# Substitutions in a minibinder against a DUF1330 protein

The target was a DUF1330 domain-containing protein from Pseudomonadota, possibly a single domain of it: MLTKAYIIGNNTIIKKKEYAEYAAKVPQTLKKYNGRFLARGGDTVTLDGEPTGNRNVIIEFPSFEMAKAWYFSKEYQEVVHKRLHNADGYLLIAEGINDGE

The starting binder had 80 residues: MDLIEEAIRTLEDPAATEEERQGAIIFIFARLWLRAVRGGDPRARRLARRLVEEYGDLYERGIKSPDQRRAFPLEELLRE

Structure prediction before any mutation:
Amino acid sequence: MLTKAYIIGNNTIIKKKEYAEYAAKVPQTLKKYNGRFLARGGDTVTLDGEPTGNRNVIIEFPSFEMAKAWYFSKEYQEVVHKRLHNADGYLLIAEGINDGE
Amino acid sequence: MDLIEEAIRTLEDPAATEEERQGAIIFIFARLWLRAVRGGDPRARRLARRLVEEYGDLYERGIKSPDQRRAFPLEELLRE
Repeated sequence: MLTKAYIIGNNTIIKKKEYAEYAAKVPQTLKKYNGRFLARGGDTVTLDGEPTGNRNVIIEFPSFEMAKAWYFSKEYQEVVHKRLHNADGYLLIAEGINDGE
Repeated sequence: MDLIEEAIRTLEDPAATEEERQGAIIFIFARLWLRAVRGGDPRARRLARRLVEEYGDLYERGIKSPDQRRAFPLEELLRE
């Protein structure tokens, strides 16, 4: 059984219109790679620490390799500039755990 | 390790498709632009100059949008 992987994004939107254009295009880039949003900019409550951003995104992929292939894909890389110039923060890939763990 | 190094391996991989190679070179030039232009890193400019000679046409075929082209202008990346 392949271990799932998760894109975890934490960003502060700087230019809302330009970021919204990016956000609108991301779902179509996920389809070929079977990516699925689990969280997409919903409300956030800080429990401890000082978060770097206030918009949180979690995207599930069937494997680490699929998440990576999505990130480097032509489809995603063609739109990522709208995030890189219009939001501050990060994306990372986190390896999941086995089912029932 | 270094995502740029990994993307370069994709460019050099004979099994990679043109689309995969276009994704890699778009990633690379965006990140080299940030390192060189925003971060002032001369090593990023030197790497970009080498890669443009070999992969510049691949990059230009991958960039269709004026907005994308303006986001990481190669002229600015390659300027001394």

The site was a mostly helical stretch of the target, from Lys68 to His85. It offered the rings of Tyr71 and Phe72, a polar middle around Lys74, Gln77 and Glu78, and then His81, Lys82, Leu84 and His85. The binder met it chiefly with helices 1, 2 and 4.

All structures and binding effects described here were computed, and none was measured in a laboratory. Each design was built on and compared with the best so far, called the parent.

## Helix 4 and the middle of helix 2

Asp67Tyr was predicted to be very harmful. The binder's Asp67, in helix 4, had formed a salt bridge with target Lys82, and with tyrosine there the complex could not be modelled reliably. A neutral ring cannot replace that charge pairing, which may explain the loss.

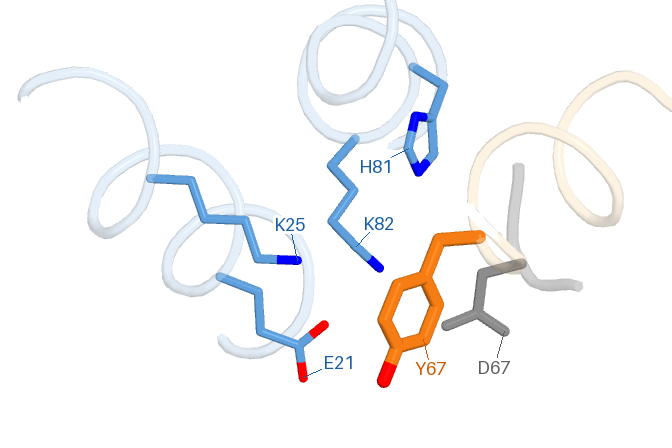
Asp67Tyr near target His81 and Lys82, with the old side chain gray, the new one orange and target residues blue. These views use one predicted model apiece and draw its polar contacts as dashes; a bond that most other predictions lack is treated as absent in the text.

Gln68Tyr, at the next position, decreased predicted affinity. The glutamine had rested against target His81, and the tyrosine reached Glu78 as well. The binder's Lys64 gained a backbone hydrogen bond to target Glu78, while the binder's Phe72 lost touch with target Leu84. Covering more of the target here brought no benefit.

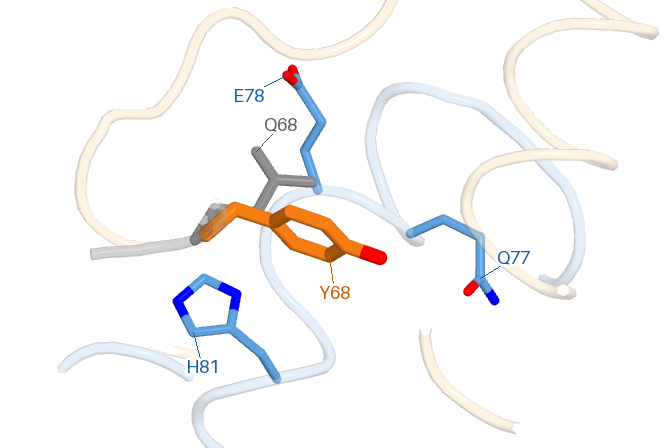
Gln68Tyr with target Gln77, Glu78 and His81.

Gly23Ala was strongly inferior by the score. This helix 2 glycine only grazed target Phe72, Ser73, Lys74 and Gln77, yet adding a methyl group left the binder without a dependable placement. The helix probably approached the target too closely to accommodate a side chain.

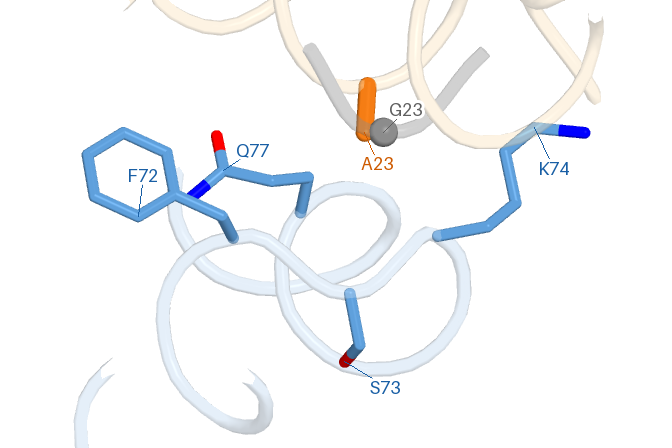
Gly23Ala facing target Phe72, Ser73, Lys74 and Gln77.

Gln68Ala was predicted to boost binding, and it became the parent. The alanine merely brushed target Glu78 and His81, while the binder's Leu34 now met target Leu84 and its Asp67 came near the like charge of target Glu21. The binder's Lys64 and Phe72 changed contacts just as they had with tyrosine, so those changes cannot explain the opposite outcomes. A small, helix-favoring residue may have let helix 4 settle more comfortably.

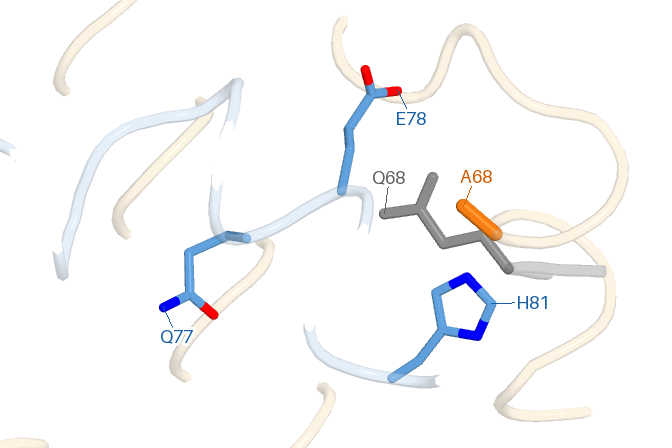
Gln68Ala with target Gln77, Glu78 and His81.

With Gly23Phe, predicted affinity fell steeply. Where glycine had skimmed the target from Phe72 to Gln77, the ring yielded no credible complex. Together with the alanine result, this suggested that position 23 was valuable for the room it left.

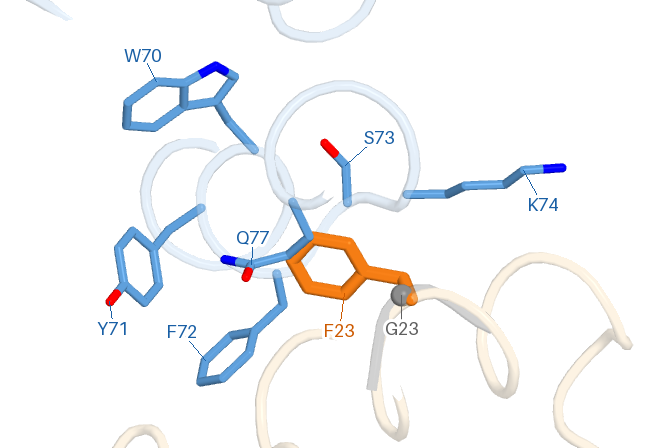
Gly23Phe laid onto the earlier design's pose, near target Tyr71, Phe72, Lys74 and Gln77.

Phe27Gln, one turn along helix 2, was predicted to diminish binding greatly. The phenylalanine had lain against target Tyr71, Phe72 and Gln77, whereas the glutamine design had no well-defined position. A polar amide was presumably a poor substitute for a hydrophobic group beside the target's rings.

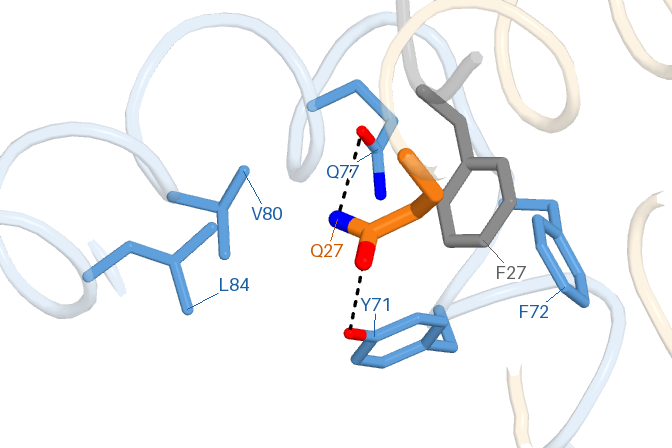
Phe27Gln with target Tyr71, Phe72 and Gln77.

Asp67Pro was far inferior by the score. The proline made only glancing contact with target His81 and Lys82. It removed the possible repulsion from target Glu21, but also the salt bridge to Lys82, and proline can distort a helix. Loss of the acid, shared with the tyrosine design, was the simplest explanation.

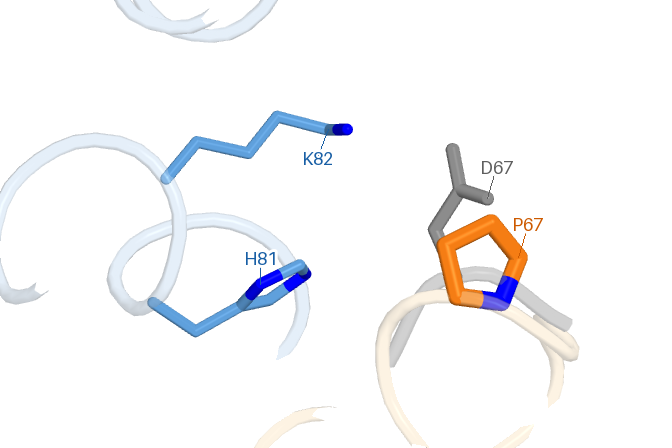
Asp67Pro beside target His81 and Lys82.

Ala7Leu + Ile63Glu + Ala71Gly was predicted to be severely harmful, and its binding mode was uncertain. In the parent, Ala7 had lightly touched target Phe72, and Ile63 had skirted target Glu78. Ala71 had sat against target His81, with a backbone hydrogen bond to His85. Crowding in helix 1, charge repulsion at position 63 and a looser helix 4 were all plausible, but could not be separated.

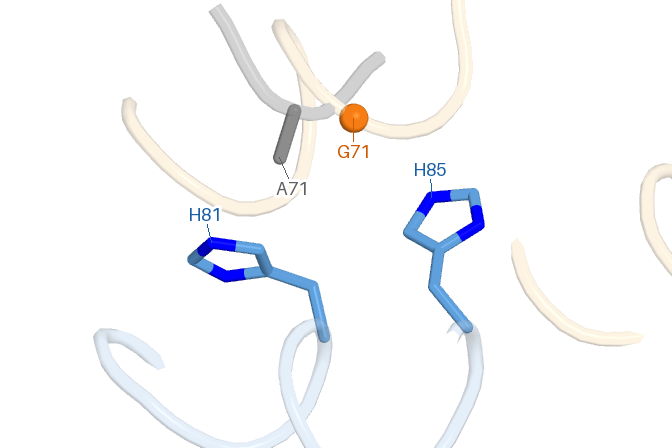
Ala71Gly with target His81 and His85.

## The aromatic contacts and their surroundings

Phe27Leu increased predicted affinity and was carried forward. Leucine kept the phenylalanine's contacts with target Tyr71, Phe72 and Gln77. Around it, the binder's Leu3 reached target Tyr71, Glu6 reached target Phe72, and Ala68 closed on target Glu78. A smaller side chain that was still hydrophobic, unlike glutamine, seems to have allowed a closer fit.

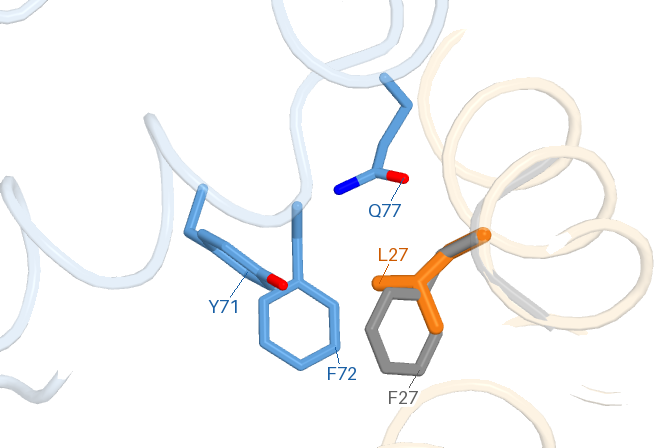
Phe27Leu against target Tyr71, Phe72 and Gln77.

Leu27Tyr + Ile63Val + Ser65Asp was inferior by the score. Tyrosine met the same target residues as leucine, and the loop residues 63 and 65 remained marginal, near target Glu78. The binder's Glu19 gained a salt bridge to target Lys32, but the new Leu3 and Glu6 contacts disappeared, as did the hydrogen bond from its Gln22 to target Lys74. Restoring a ring at 27 may have undone the closer fit, though the loop substitutions could also have contributed.

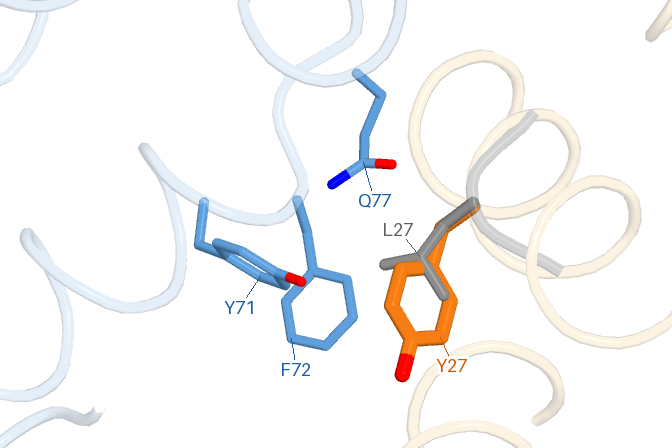
Leu27Tyr against target Tyr71, Phe72 and Gln77.

Phe72Leu was predicted to weaken binding sharply. The binder's own Phe72, just past helix 4, had rested on target His81 and His85, and the leucine design could not be placed with confidence. The histidines may need a broad, flat partner, so an exchange that suited position 27 did not transfer here.

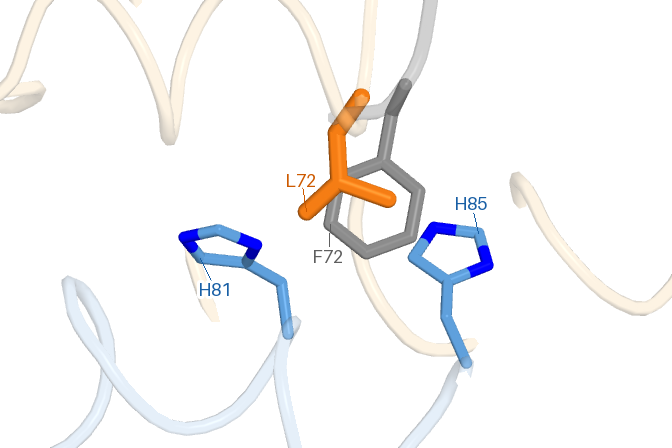
Phe72Leu laid onto the earlier design's pose, beside target His81 and His85.

For Leu3Ile + Ile26Phe + Ile63Lys, predicted affinity dropped a long way, and no convincing complex emerged. The parent's Leu3 had contacted target Tyr71 and Phe72, its Ile26 had lain along target Lys74 and Gln77, and its Ile63 had been peripheral. A ring at 26 might have crowded the close approach of helix 2, but it was never tested alone.

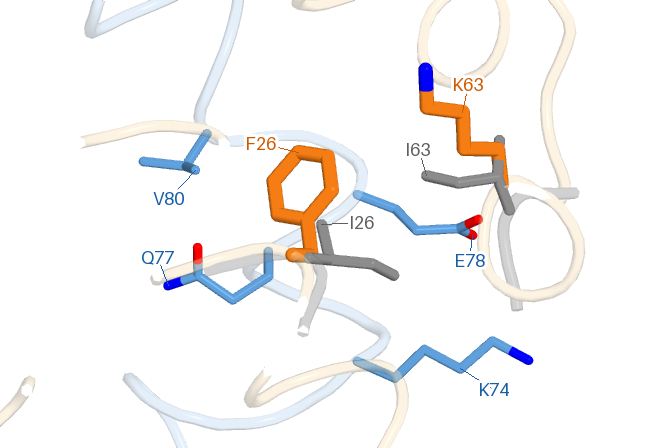
Ile26Phe + Ile63Lys laid onto the earlier design's pose, near target Lys74, Gln77 and Glu78.

## The loop before helix 4 and the edges of the site

Met1His + Gly62Asp + Ile63Leu was predicted to be highly harmful. The original residues had hardly met the target, with Met1 near target Lys68, Gly62 near Lys74 and Glu78, and Ile63 near Glu78. Such faint contacts did not explain why the modelled pose became unreliable. The glycine may have been needed for the turn out of helix 3.

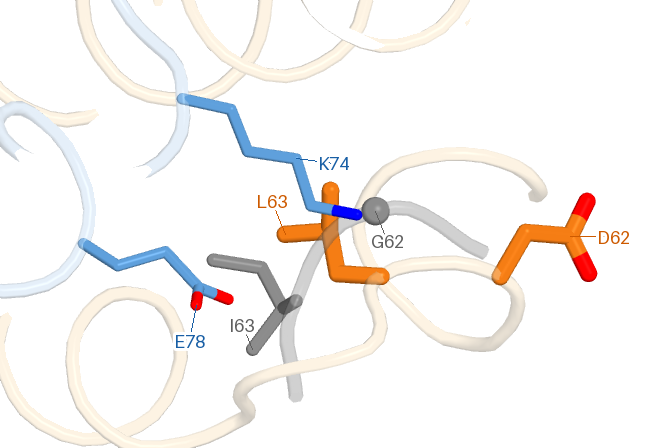
Gly62Asp + Ile63Leu laid onto the earlier design's pose, near target Lys74 and Glu78.

Glu6Asp + Asp67Pro + Phe72Tyr scored far below the parent, with no trustworthy placement. It shortened the acid that had paired with target Lys68, removed the one that had paired with target Lys82, and added a hydroxyl to the ring facing target His81 and His85. Asp67Pro had already been very damaging alone, so little could be inferred about its companions.

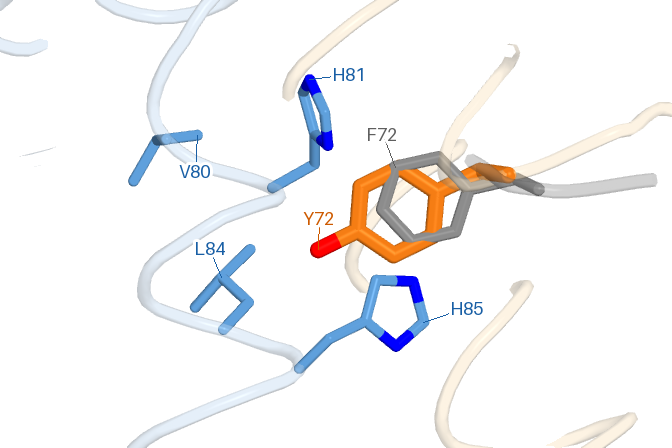
Phe72Tyr laid onto the earlier design's pose, near target His81, Leu84 and His85.

Leu3Pro + Glu53Arg + Lys64Glu was predicted to be helpful, and it became the new parent. The binder's Glu64 kept the backbone hydrogen bond to target Glu78 and added packing and a salt bridge with target Lys74, despite lying near Glu78's negative charge. Pro3 retained target Phe72 but gave up Tyr71, and position 53 made no steady contact before or after.

Elsewhere, the binder's Ile26 and Ser65 engaged target Glu78, and its Phe72 regained target Leu84. Like-charge approaches of binder Arg31 to target Arg83 and binder Asp67 to target Glu21 disappeared. The charge reversal at 64 was an attractive explanation, but no design isolated it.

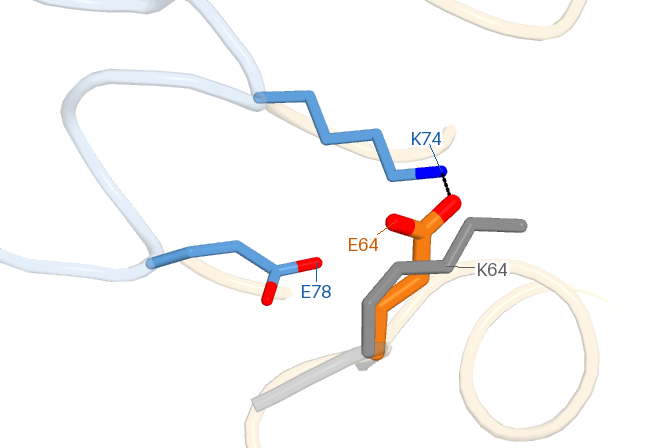
Lys64Glu with target Lys74 and Glu78.

## Helix 2 along the target's Tyr71 to Glu78

Gln22Ala was predicted to diminish binding. The glutamine had hydrogen-bonded to target Lys74, which alanine could only lean against, and the backbone hydrogen bond from the binder's Gly62 to that lysine went too. The amide probably helped hold Lys74 where the binder's other groups could reach it.

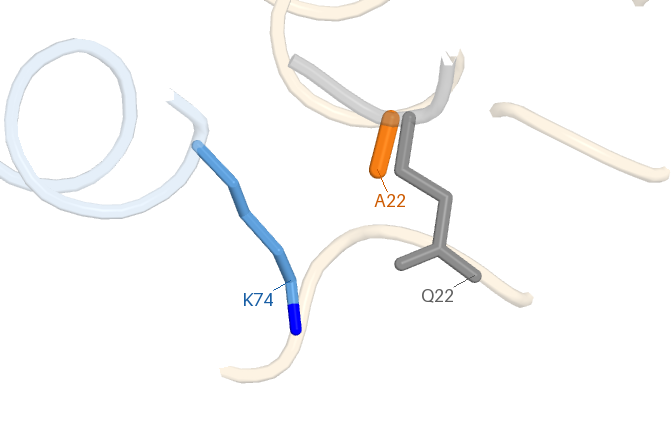
Gln22Ala beside target Lys74.

Glu6Arg + Ile26Thr + Leu27Glu brought a large decrease in predicted affinity and left the docking unresolved. Arginine replaced the acidic partner of target Lys68, threonine reduced the nonpolar surface against target Gln77 and Glu78, and glutamate put a charge where leucine had met target Tyr71 and Phe72. Any could have been responsible, although the last echoed the result with glutamine at 27.

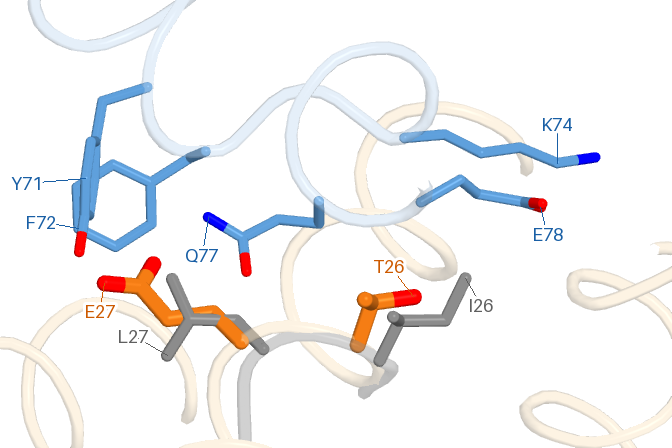
Ile26Thr + Leu27Glu laid onto the earlier design's pose, near target Tyr71, Phe72, Gln77 and Glu78.

Leu27Tyr + Glu64Ala + Ala71Asp was much inferior by the score. Tyrosine again kept leucine's partners, and again the binder's Glu6 lost target Phe72. Ala64 gave up the salt bridge to target Lys74 and the backbone bond to Glu78, from which the binder's Ile26 and Ser65 also withdrew. Asp71 added a hydrogen bond to target His81 and packing against His85, but these evidently did not make up for the combined losses.

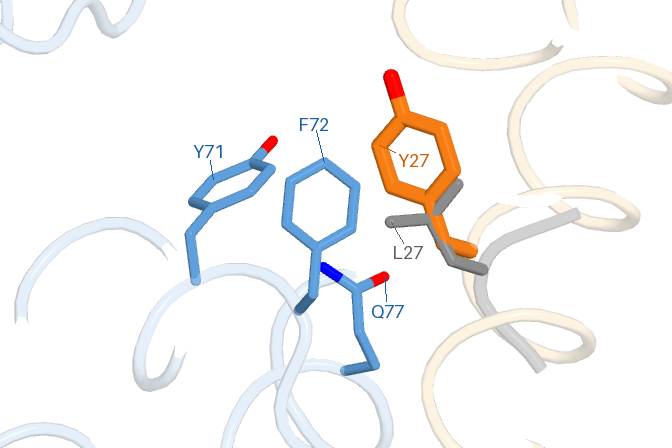
Leu27Tyr with target Tyr71, Phe72 and Gln77.

Arg31Lys was predicted to be harmful, although it preserved the charge. The arginine had hydrogen-bonded to target Tyr71 and Gln77, and lysine kept only Tyr71, while the binder's Ala68 gained a backbone bond to target His81. The broader guanidinium group was probably better able to bridge the tyrosine and glutamine.

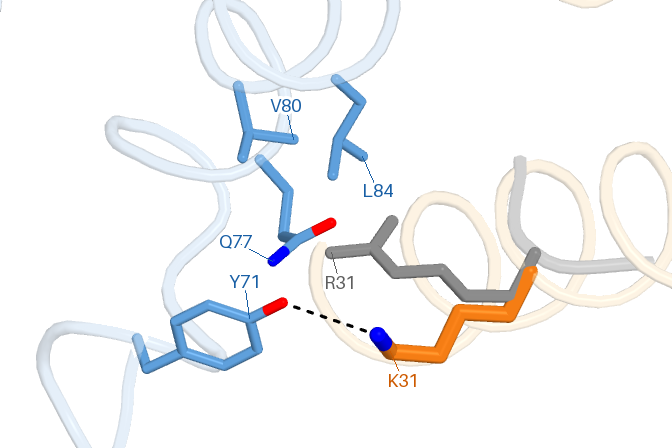
Arg31Lys with target Tyr71 and Gln77.

## The assembled interface

The best design carried Leu3Pro + Phe27Leu + Glu53Arg + Lys64Glu + Gln68Ala. It was far superior to the start by the score, and its interface was predicted with confidence.

Its sequence was: MDPIEEAIRTLEDPAATEEERQGAIILIFARLWLRAVRGGDPRARRLARRLVREYGDLYERGIESPDARRAFPLEELLRE

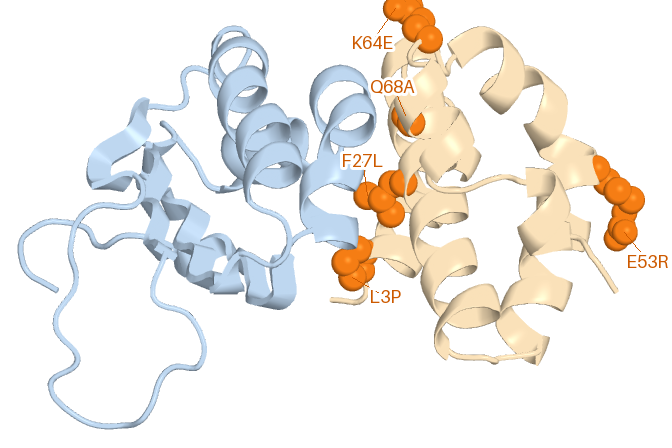
The final complex, with the target pale blue, the binder pale orange and side chains that differ from the start as orange spheres.

## What the target asks of a binder

The predictions favored a closely fitting helix 2, with glycine at binder position 23 and a hydrophobic residue at 27, where leucine did best against target Tyr71 and Phe72. Gln22 was preferred to alanine for holding target Lys74, and Arg31 to lysine for spanning target Tyr71 and Gln77. Around helix 4, they favored an acid at 67 for target Lys82, a small residue at 68, and phenylalanine at 72 against the target's histidines.

The best design also paired Glu6 with target Lys68 and Glu64 with target Lys74, and kept Ile26, Gly62 and Ala71, though these positions were only varied in combinations. Its Trp33 and Arg38 contacts with target His85 went untested.

The predictions argued against a side chain at 23, polar groups at 27, bulk at 68, and loss of the acid at 67 or the ring at 72. Substitutions that only added contacts were not reliably rewarded, whereas smaller side chains at 27 and 68 appeared to let their neighbors fit better.